Designing an antibody Fv against an Acinetobacter johnsonii protein

An arginine on a strand, facing acidic antibody side chains, is the landmark of this binding site. It belongs to the target, a carboxypeptidase regulatory-like domain-containing protein from Acinetobacter johnsonii, whose sequence here may be a single domain. Every structure and outcome below reflects a computed view of the interface, not an experiment.

Target: MTDYAGFPELKKHFKIGYVRFVVNSTYHGSGAIDGDITKEMVNYANAKICVFDRINRALIWEFSPNTDGRYSVRNINPNREYFILAFDNAREYNAVIEDMVKPYDLLQ

Starting design: VH: QVQLVQSGAEVKKPGSSVKVSCKASGGTFDDYAYIWVRQAPGQGLEWMGRILPEYDHTNYAQKFQGRVTITADKSTTTAYMELSSLRSEDTAVYYCARHDLSYIYEPADDWGQGTLVTVSS VL: DIQMTQSPSTLSASVGDRVTITCRASQSIGYYLAWYQQKPGKAPKLLIYKAYRLESGVPSRFSGSGSGTEFTLTISSLQPDDFATYYCQQVYKPPYTFGQGTKLEIK

Here is the predicted structure of the unmutated complex.
Amino acid sequence: MTDYAGFPELKKHFKIGYVRFVVNSTYHGSGAIDGDITKEMVNYANAKICVFDRINRALIWEFSPNTDGRYSVRNINPNREYFILAFDNAREYNAVIEDMVKPYDLLQ
Amino acid sequence: QVQLVQSGAEVKKPGSSVKVSCKASGGTFDDYAYIWVRQAPGQGLEWMGRILPEYDHTNYAQKFQGRVTITADKSTTTAYMELSSLRSEDTAVYYCARHDLSYIYEPADDWGQGTLVTVSS
Amino acid sequence: DIQMTQSPSTLSASVGDRVTITCRASQSIGYYLAWYQQKPGKAPKLLIYKAYRLESGVPSRFSGSGSGTEFTLTISSLQPDDFATYYCQQVYKPPYTFGQGTKLEIK
Repeated sequence: MTDYAGFPELKKHFKIGYVRFVVNSTYHGSGAIDGDITKEMVNYANAKICVFDRINRALIWEFSPNTDGRYSVRNINPNREYFILAFDNAREYNAVIEDMVKPYDLLQ
Repeated sequence: QVQLVQSGAEVKKPGSSVKVSCKASGGTFDDYAYIWVRQAPGQGLEWMGRILPEYDHTNYAQKFQGRVTITADKSTTTAYMELSSLRSEDTAVYYCARHDLSYIYEPADDWGQGTLVTVSS
Repeated sequence: DIQMTQSPSTLSASVGDRVTITCRASQSIGYYLAWYQQKPGKAPKLLIYKAYRLESGVPSRFSGSGSGTEFTLTISSLQPDDFATYYCQQVYKPPYTFGQGTKLEIK
């Protein structure tokens, strides 16, 4: 049961790869972020990805990449900055950070 | 298996309008951008515009602004392109295409068969 | 608008040749470039996305390189099926413009 019932504006879903989630209205918008997770220069799926609000460092969402090591987040607020951490579930490599992430605005 | 099926060829007179349909199957209609590209005989590909049905949002190439209208009907999973004030230079094959919005910087990977529109007096 | 310029406009080559087609953008588009193959009477077929990535089902003799404003499509050993017209397209921001095309001919 992955859908959330609530207020009308909260029915707009945060689309992450093949999965929909409901997020609060502060982070909802027309923006998108995508990327790849690699390990030893090869796409790698055994990872956890965390998206944070860059200013207050609040965790917004946590998810896994697709089986091909690619990920996307859609319907995120494009007028805020984020940072992204990727963690190796096998614990063989240190976490990787991407800072100052500004989403692409799908409506531009 | 063809995922985008376009309406048939049309012959039009100068000054008239044409509306080409593009019926989509497979996947969720709102998860795609729908794109229109044309190709005049012996010429290259020309990007005309797109619609994002989930957001009811369109972009048009400046050359076609004011003459092209792109729409989508979620209930029939069909995108449309209407081009008005037709001239002989608008004779072309018109393609619809789509790409999955899960991958924002990726090109269209799914193309219709094309629709020949001939404008002659 | 971002202008895409391909060279050469026409290229003659023999089976087995290594061929290179270039595409230049009027401003930086990062890696957000696609390559298509088109045969007469057919819709374009995607070959390469994100400048380097091979679309599923495309033979490994095709490869892409470049970033920013300069991009190259290479066919390492030309096959009879490869004679076609090739287009680049930027997918960075609308309008998503195409290059003018490169016709690859046998001889």

HC and LC mark the binder's heavy and light chains, each numbered sequentially. At the start, HC D31 and HC E54 form salt bridges with that arginine, target R74. CDR-H2 follows the target's tail, L106 to Q108, while CDR-H3 reaches across the strands.

1. Problem: HC R50 in CDR-H2 grazes target L106, and HC Y105 in CDR-H3 rests on target Y104. What follows from HC R50L with HC Y105W? Solution: The design is a far poorer predicted binder. It has no reliable pose, so contacts cannot show which edit is responsible. The start remains the best design so far.

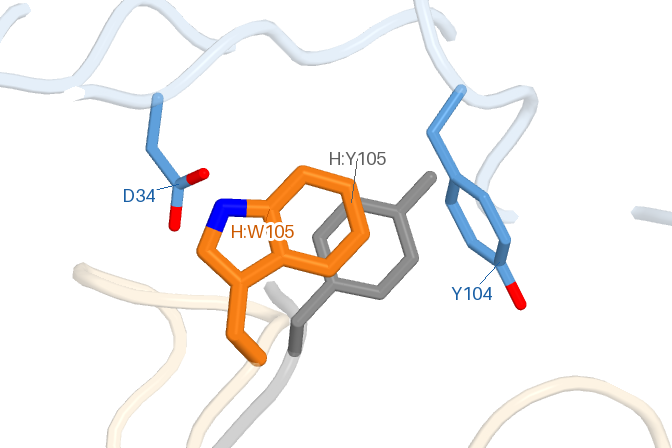
HC Y105W, laid onto the earlier pose near target D34 and Y104, with the old side chain gray, the new one orange and target residues blue. Each close-up shows one of several predicted models, with close polar atoms joined by dashes; some don't hold up in repeat predictions, and the text doesn't count them.

2. Problem: HC I104 in CDR-H3 lies against target A32 and Y104 and makes a backbone hydrogen bond to target D34. How does HC I104P fare? Solution: Predicted binding is essentially unchanged, and the edit is not kept. Proline covers the same target residues. LC Y92 and LC P94 pick up target Q108, but HC E106 nears the like-charged target D34, so the effects may cancel.

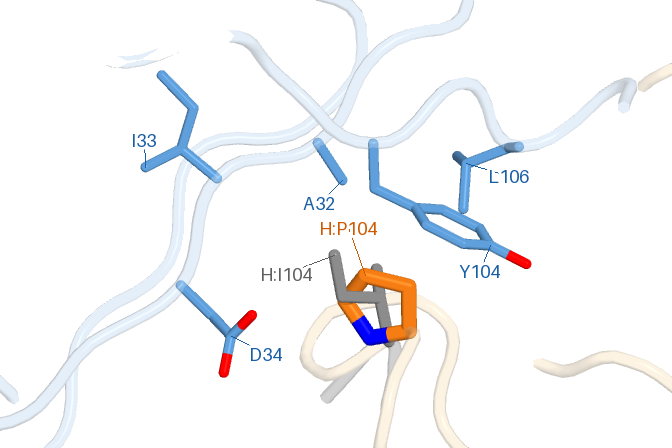
HC I104P among target A32, D34, Y104 and L106.

3. Problem: HC Y55 in CDR-H2 hydrogen-bonds to target N75 and nestles against target N75, L106 and L107. HC S102 has a backbone hydrogen bond to target S72, and HC I104 meets target A32, D34 and Y104. What do HC Y55W, S102K and I104F do? Solution: They bring a large predicted loss and are dropped. The pose is uncertain; the bulkier side chains may crowd the site, but none is isolated.

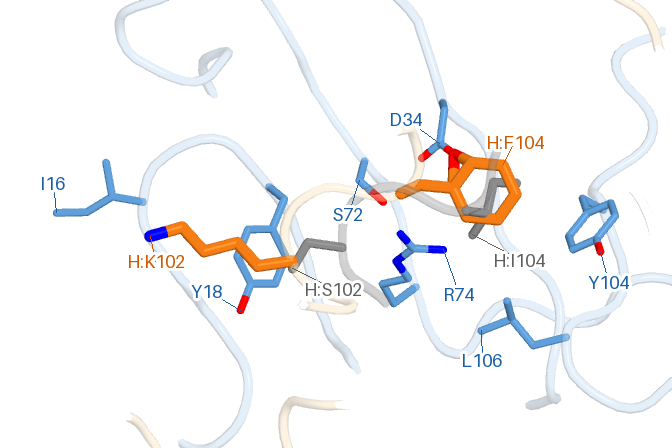
HC I104F and S102K near target D34, S72, R74 and Y104.

4. Problem: What if HC Y55T alone replaces the ring lying against target N75, L106 and L107? Solution: This edit is predicted to impair binding severely and is discarded. No dependable pose emerges. Threonine keeps a hydroxyl but is probably too short to reach the asparagine while covering the leucines.

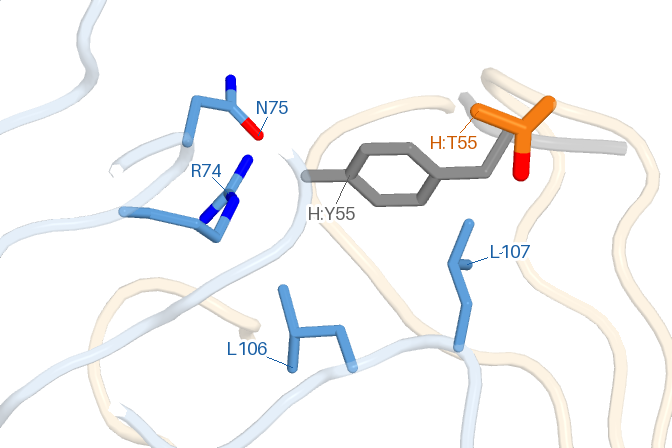
HC Y55T, laid onto the earlier pose beside target R74, N75, L106 and L107.

5. Problem: HC S102 in CDR-H3 meets target S72 through a backbone hydrogen bond. What does HC S102N change? Solution: It gives a predicted gain and becomes the best design so far. Asparagine hydrogen-bonds to target S72 and R74 and leans on target Y18, while LC P94 meets target Q108. The longer amide probably reaches partners that serine cannot.

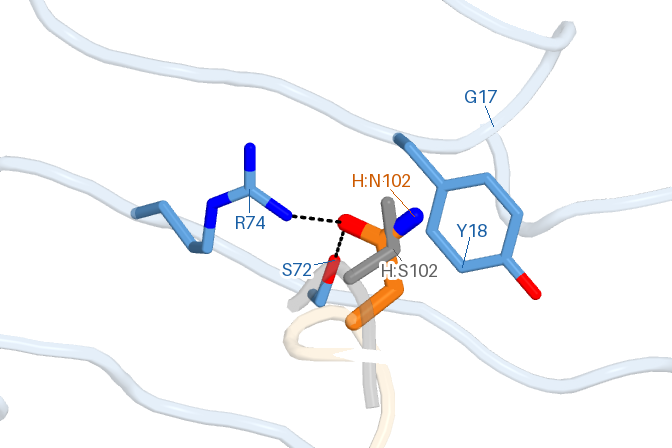
HC S102N with target Y18, S72 and R74.

6. Problem: HC N59 in CDR-H2 hydrogen-bonds to the backbone of target Q108, and HC I104 contacts target A32, D34 and Y104. How do HC N59H and I104W compare? Solution: The design is a poorer predicted binder and is set aside. Histidine loses the hydrogen bond. Tryptophan covers target Y104 and L106 but leaves target A32, and both it and HC Y105 make backbone bonds to target D34. Either the looser tail or the added bulk could be responsible.

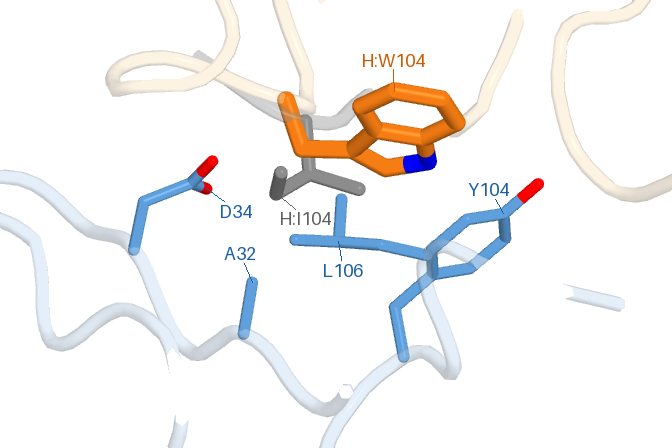
HC I104W near target A32, D34, Y104 and L106.

7. Problem: HC Y105 rests on target Y104, HC E106 pairs with target R70, and LC Y92 in CDR-L3 skims target Y104 and Q108. What comes of HC Y105R, HC E106D and LC Y92D? Solution: Together they are predicted to improve binding, and all carry forward. The edited HC positions keep their partners, and LC D92 adds a backbone hydrogen bond to target Y104. HC Y55 now bonds to target R74, and LC K50 pairs with target D36. These gains may outweigh LC K50 approaching the positive target R70 and HC I104 losing its bond to target D34, though no single edit can be credited.

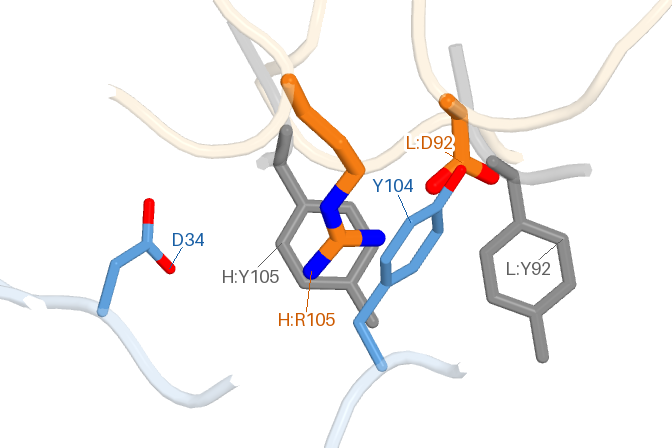
LC Y92D and HC Y105R with target D34 and Y104.

8. Problem: HC Y103 in CDR-H3 hydrogen-bonds to target N66 and lies along target R70, while LC D92 and LC Y96 hydrogen-bond to target Y104. What about HC Y103D, LC D92V and LC Y96S? Solution: The result is a predicted loss, so design 7 stands. HC D103 bonds to target Y18 and pairs with target R70, and LC Y32 reaches target D34. That apparently cannot make up for the missing rings and the lost bonds to target Y104.

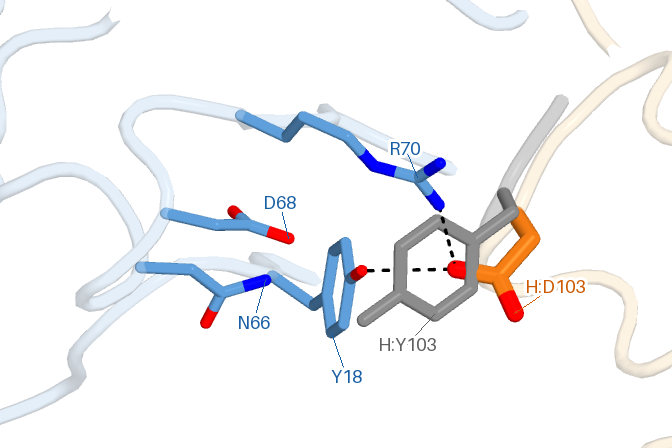
HC Y103D beside target Y18, N66, D68 and R70.

9. Problem: LC K93 in CDR-L3 only brushes target Q108. Does LC K93R matter? Solution: Predicted binding stays about level, and lysine is retained. Arginine makes only glancing contact with target Y104 and Q108, suggesting that this position lies at the fringe.

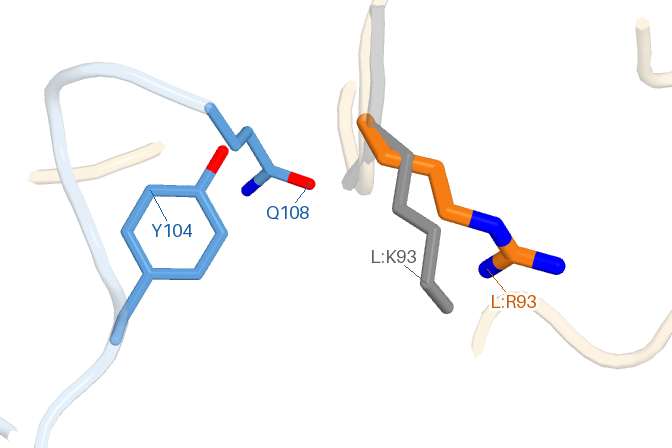
LC K93R near target Y104 and Q108.

10. Problem: HC Y55 now hydrogen-bonds to target R74 and N75 and covers target L106 and L107. What does HC Y55D do? Solution: It makes a much poorer predicted binder and is dropped. The pose cannot be trusted. Although aspartate could attract the arginine, it probably lacks the reach and nonpolar surface that suit the leucines.

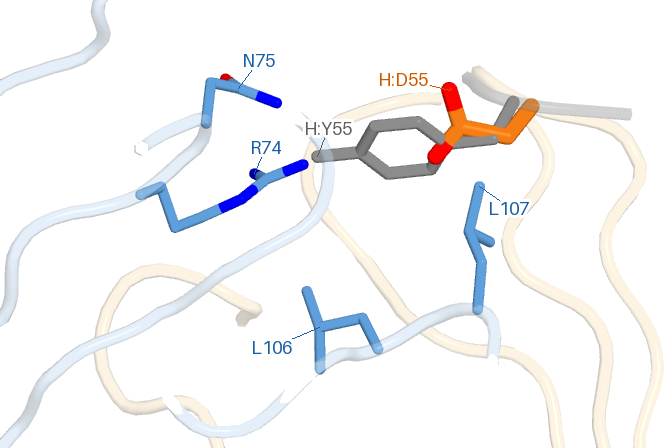
HC Y55D with target R74, N75, L106 and L107.

11. Problem: HC R50 hydrogen-bonds to the backbone of target L106, and HC D106 pairs with target R70. LC R53 in CDR-L2 pairs with target D36 and bonds to target N43. How do HC R50N, HC D106N and LC R53F fare? Solution: They are predicted to impair binding and are not kept. All those bonds disappear, as do hydrogen bonds from HC H57, N59 and Y103. Losing complementary charges is a plausible cause, with each edit's share unknown.

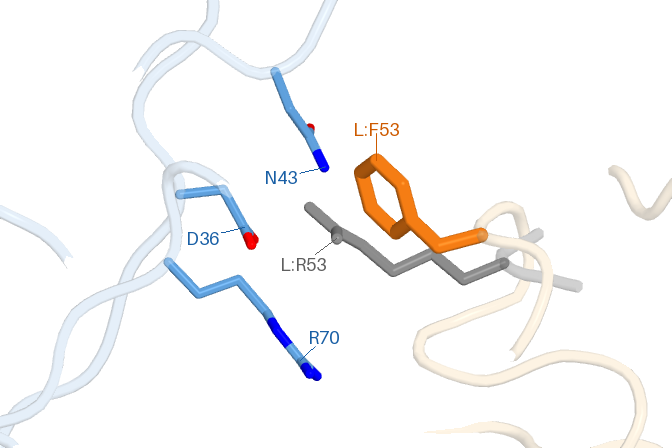
LC R53F near target D36, N43 and R70.

12. Problem: HC L52 in CDR-H2 skims target L106 and L107, HC Y55 spans those leucines and target R74 and N75, and LC R53 holds target D36 and N43. What follows from HC L52V, HC Y55Q and LC R53Q? Solution: A large predicted loss leaves design 7 in place. No credible pose forms, as with the earlier HC Y55 replacements, so the missing tyrosine is the leading suspect.

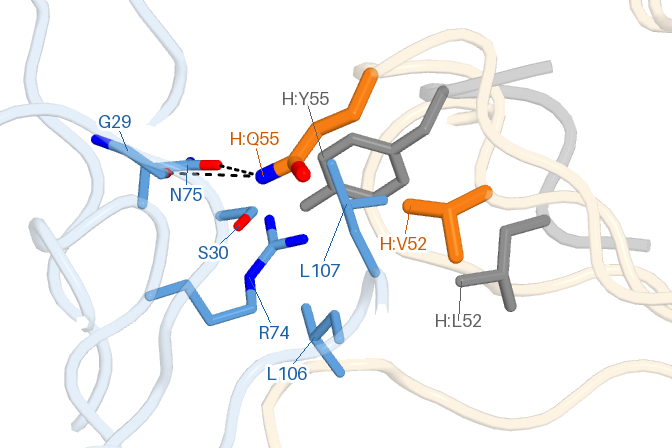
HC Y55Q and L52V beside target R74, N75, L106 and L107.

13. Problem: HC I104 now contacts target A32, D34, S72 and R74, and LC Y96 in CDR-L3 hydrogen-bonds to target Y104. What do HC I104P and LC Y96F do together? Solution: They make a better predicted binder, now the best design so far. Proline sits against target A32, Y104 and L106, while phenylalanine loses the hydrogen bond. HC L101 gains target L106, and HC Y103 gains target D34 and S72, suggesting a better-seated loop. Because proline was neutral in design 2, the gain may depend on LC Y96F or on the edits kept since.

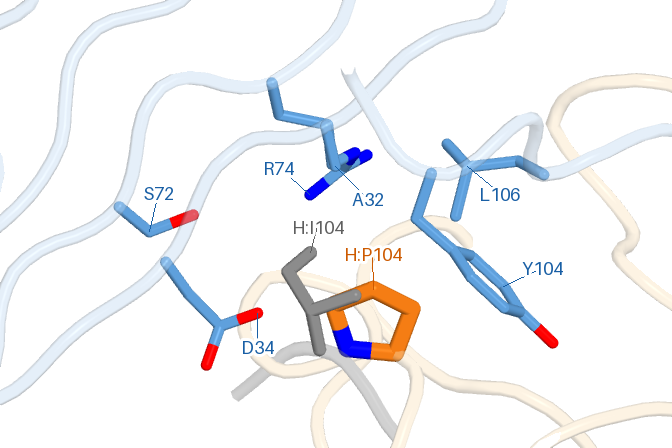
HC I104P among target A32, D34, S72, R74, Y104 and L106.

14. Problem: HC H57 in CDR-H2 lies on target L107 and hydrogen-bonds to the backbone of target L107 and Q108. HC P104 meets target A32, Y104 and L106. What about HC H57L with HC P104A? Solution: This pair brings a predicted loss and is discarded. Leucine still touches target L107 without the hydrogen bonds, and alanine keeps only target Y104. HC L52, Y55 and N59 also lose contacts with the tail, which is probably held more loosely.

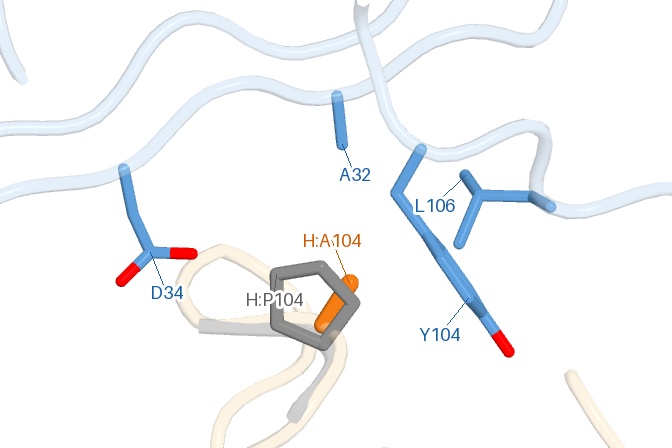
HC P104A near target A32, D34, Y104 and L106.

15. Problem: HC D30 in CDR-H1 grazes target R74, framework residue LC Y49 grazes target R70, and LC R53 engages target D36 and N43. How do HC D30E, LC Y49D and LC R53K compare? Solution: They are predicted to improve binding, and all are kept. Lysine preserves the salt bridge to target D36, HC E30 stays marginal, and LC D49 has no lasting contact. LC K50 actually loses salt bridges to target D34 and D36, so the contacts do not explain this gain.

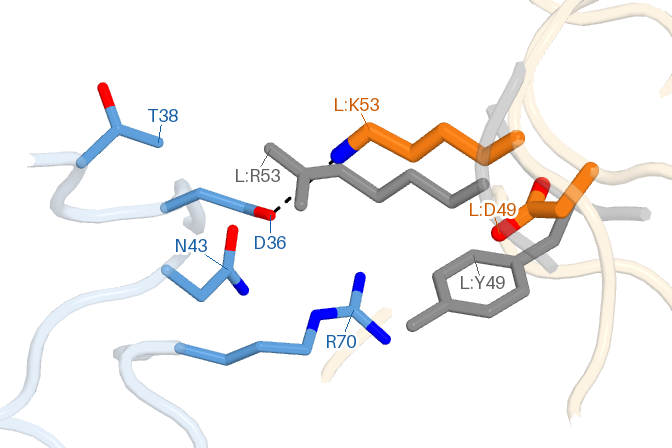
LC R53K and Y49D with target D36, N43 and R70.

16. Problem: HC L101 in CDR-H3 lies against target R74 and L106, LC K93 brushes target Y104 and Q108, and LC P94 rests on target Q108. What comes of HC L101S, LC K93G and LC P94I? Solution: The predicted loss is large, and design 15 stands. The new side chains make little or no contact, and HC D31, R50 and Y55 lose interactions too. Removing the leucine or reshaping CDR-L3 may unsettle the wider interface.

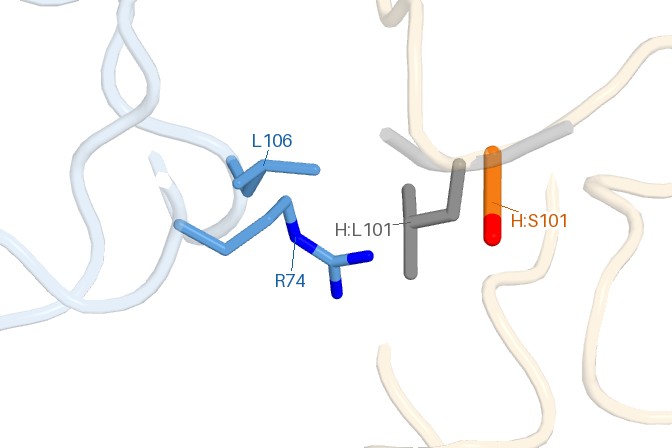
HC L101S beside target R74 and L106.

17. Problem: HC D106 in CDR-H3 forms a salt bridge with target R70. What does HC D106L do alone? Solution: It yields a poorer predicted binder and is dropped. Leucine scarcely reaches the arginine, though LC K50 regains target D36 and moves clear of target R70. The acid probably matters: glutamate and aspartate both form the bridge, whereas asparagine and leucine cannot.

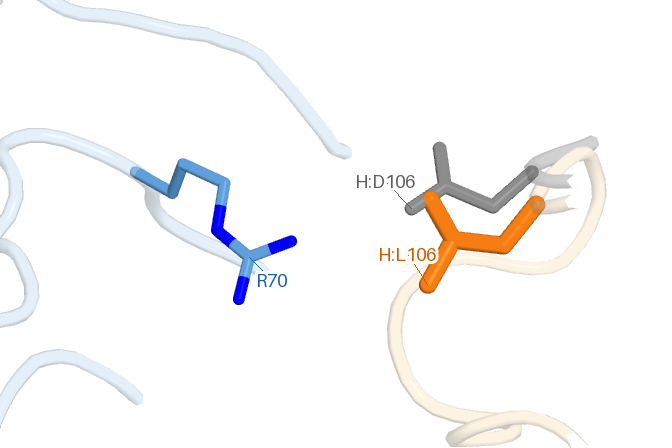
HC D106L with target R70.

18. Problem: HC L101 covers target R74 and L106, HC Y103 contacts target D34, N66, R70 and S72, and LC F96 skims target Y104. How do HC L101S, HC Y103V and LC F96Y fare? Solution: They are predicted to impair binding greatly and are not kept. No reliable pose remains. Since earlier designs tolerate LC Y96, the smaller CDR-H3 side chains are the likelier cause.

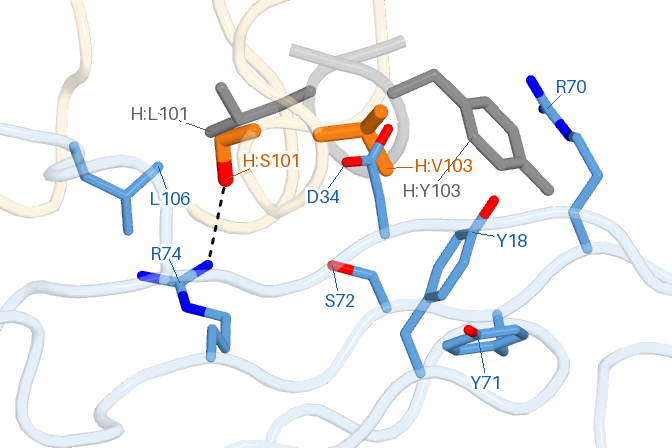
HC Y103V and L101S near target D34, R70, S72, R74 and L106.

Design 15 is the best overall, a far better predicted binder than the start, with a confidently modelled interface. It carries HC D30E, S102N, I104P, Y105R and E106D, together with LC Y49D, R53K, Y92D and Y96F.

Final design: VH: QVQLVQSGAEVKKPGSSVKVSCKASGGTFEDYAYIWVRQAPGQGLEWMGRILPEYDHTNYAQKFQGRVTITADKSTTTAYMELSSLRSEDTAVYYCARHDLNYPRDPADDWGQGTLVTVSS VL: DIQMTQSPSTLSASVGDRVTITCRASQSIGYYLAWYQQKPGKAPKLLIDKAYKLESGVPSRFSGSGSGTEFTLTISSLQPDDFATYYCQQVDKPPFTFGQGTKLEIK

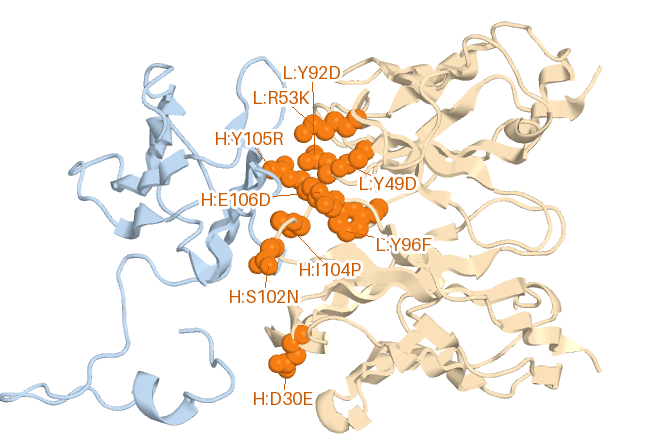
The final complex, with the target pale blue, the binder pale orange and side chains that differ from the start as orange spheres.

The predictions favor a binder that holds the target's tail and strands together. Single edits give the clearest support for tyrosine at HC 55 against target N75, L106 and L107, asparagine at HC 102 beside target S72 and R74, and an acid at HC 106 opposite target R70.

Combined edits suggest keeping leucine at HC 101, tyrosine at HC 103, and a medium-sized nonpolar residue such as proline at HC 104. They also favor hydrogen-bonding side chains at HC 50, 57 and 59 along the tail's backbone, and a positive charge at LC 53 facing target D36. For predicted binding, avoid replacing HC Y55, neutralizing the salt bridges, shrinking HC L101 or Y103, or putting a bulky aromatic at HC 104.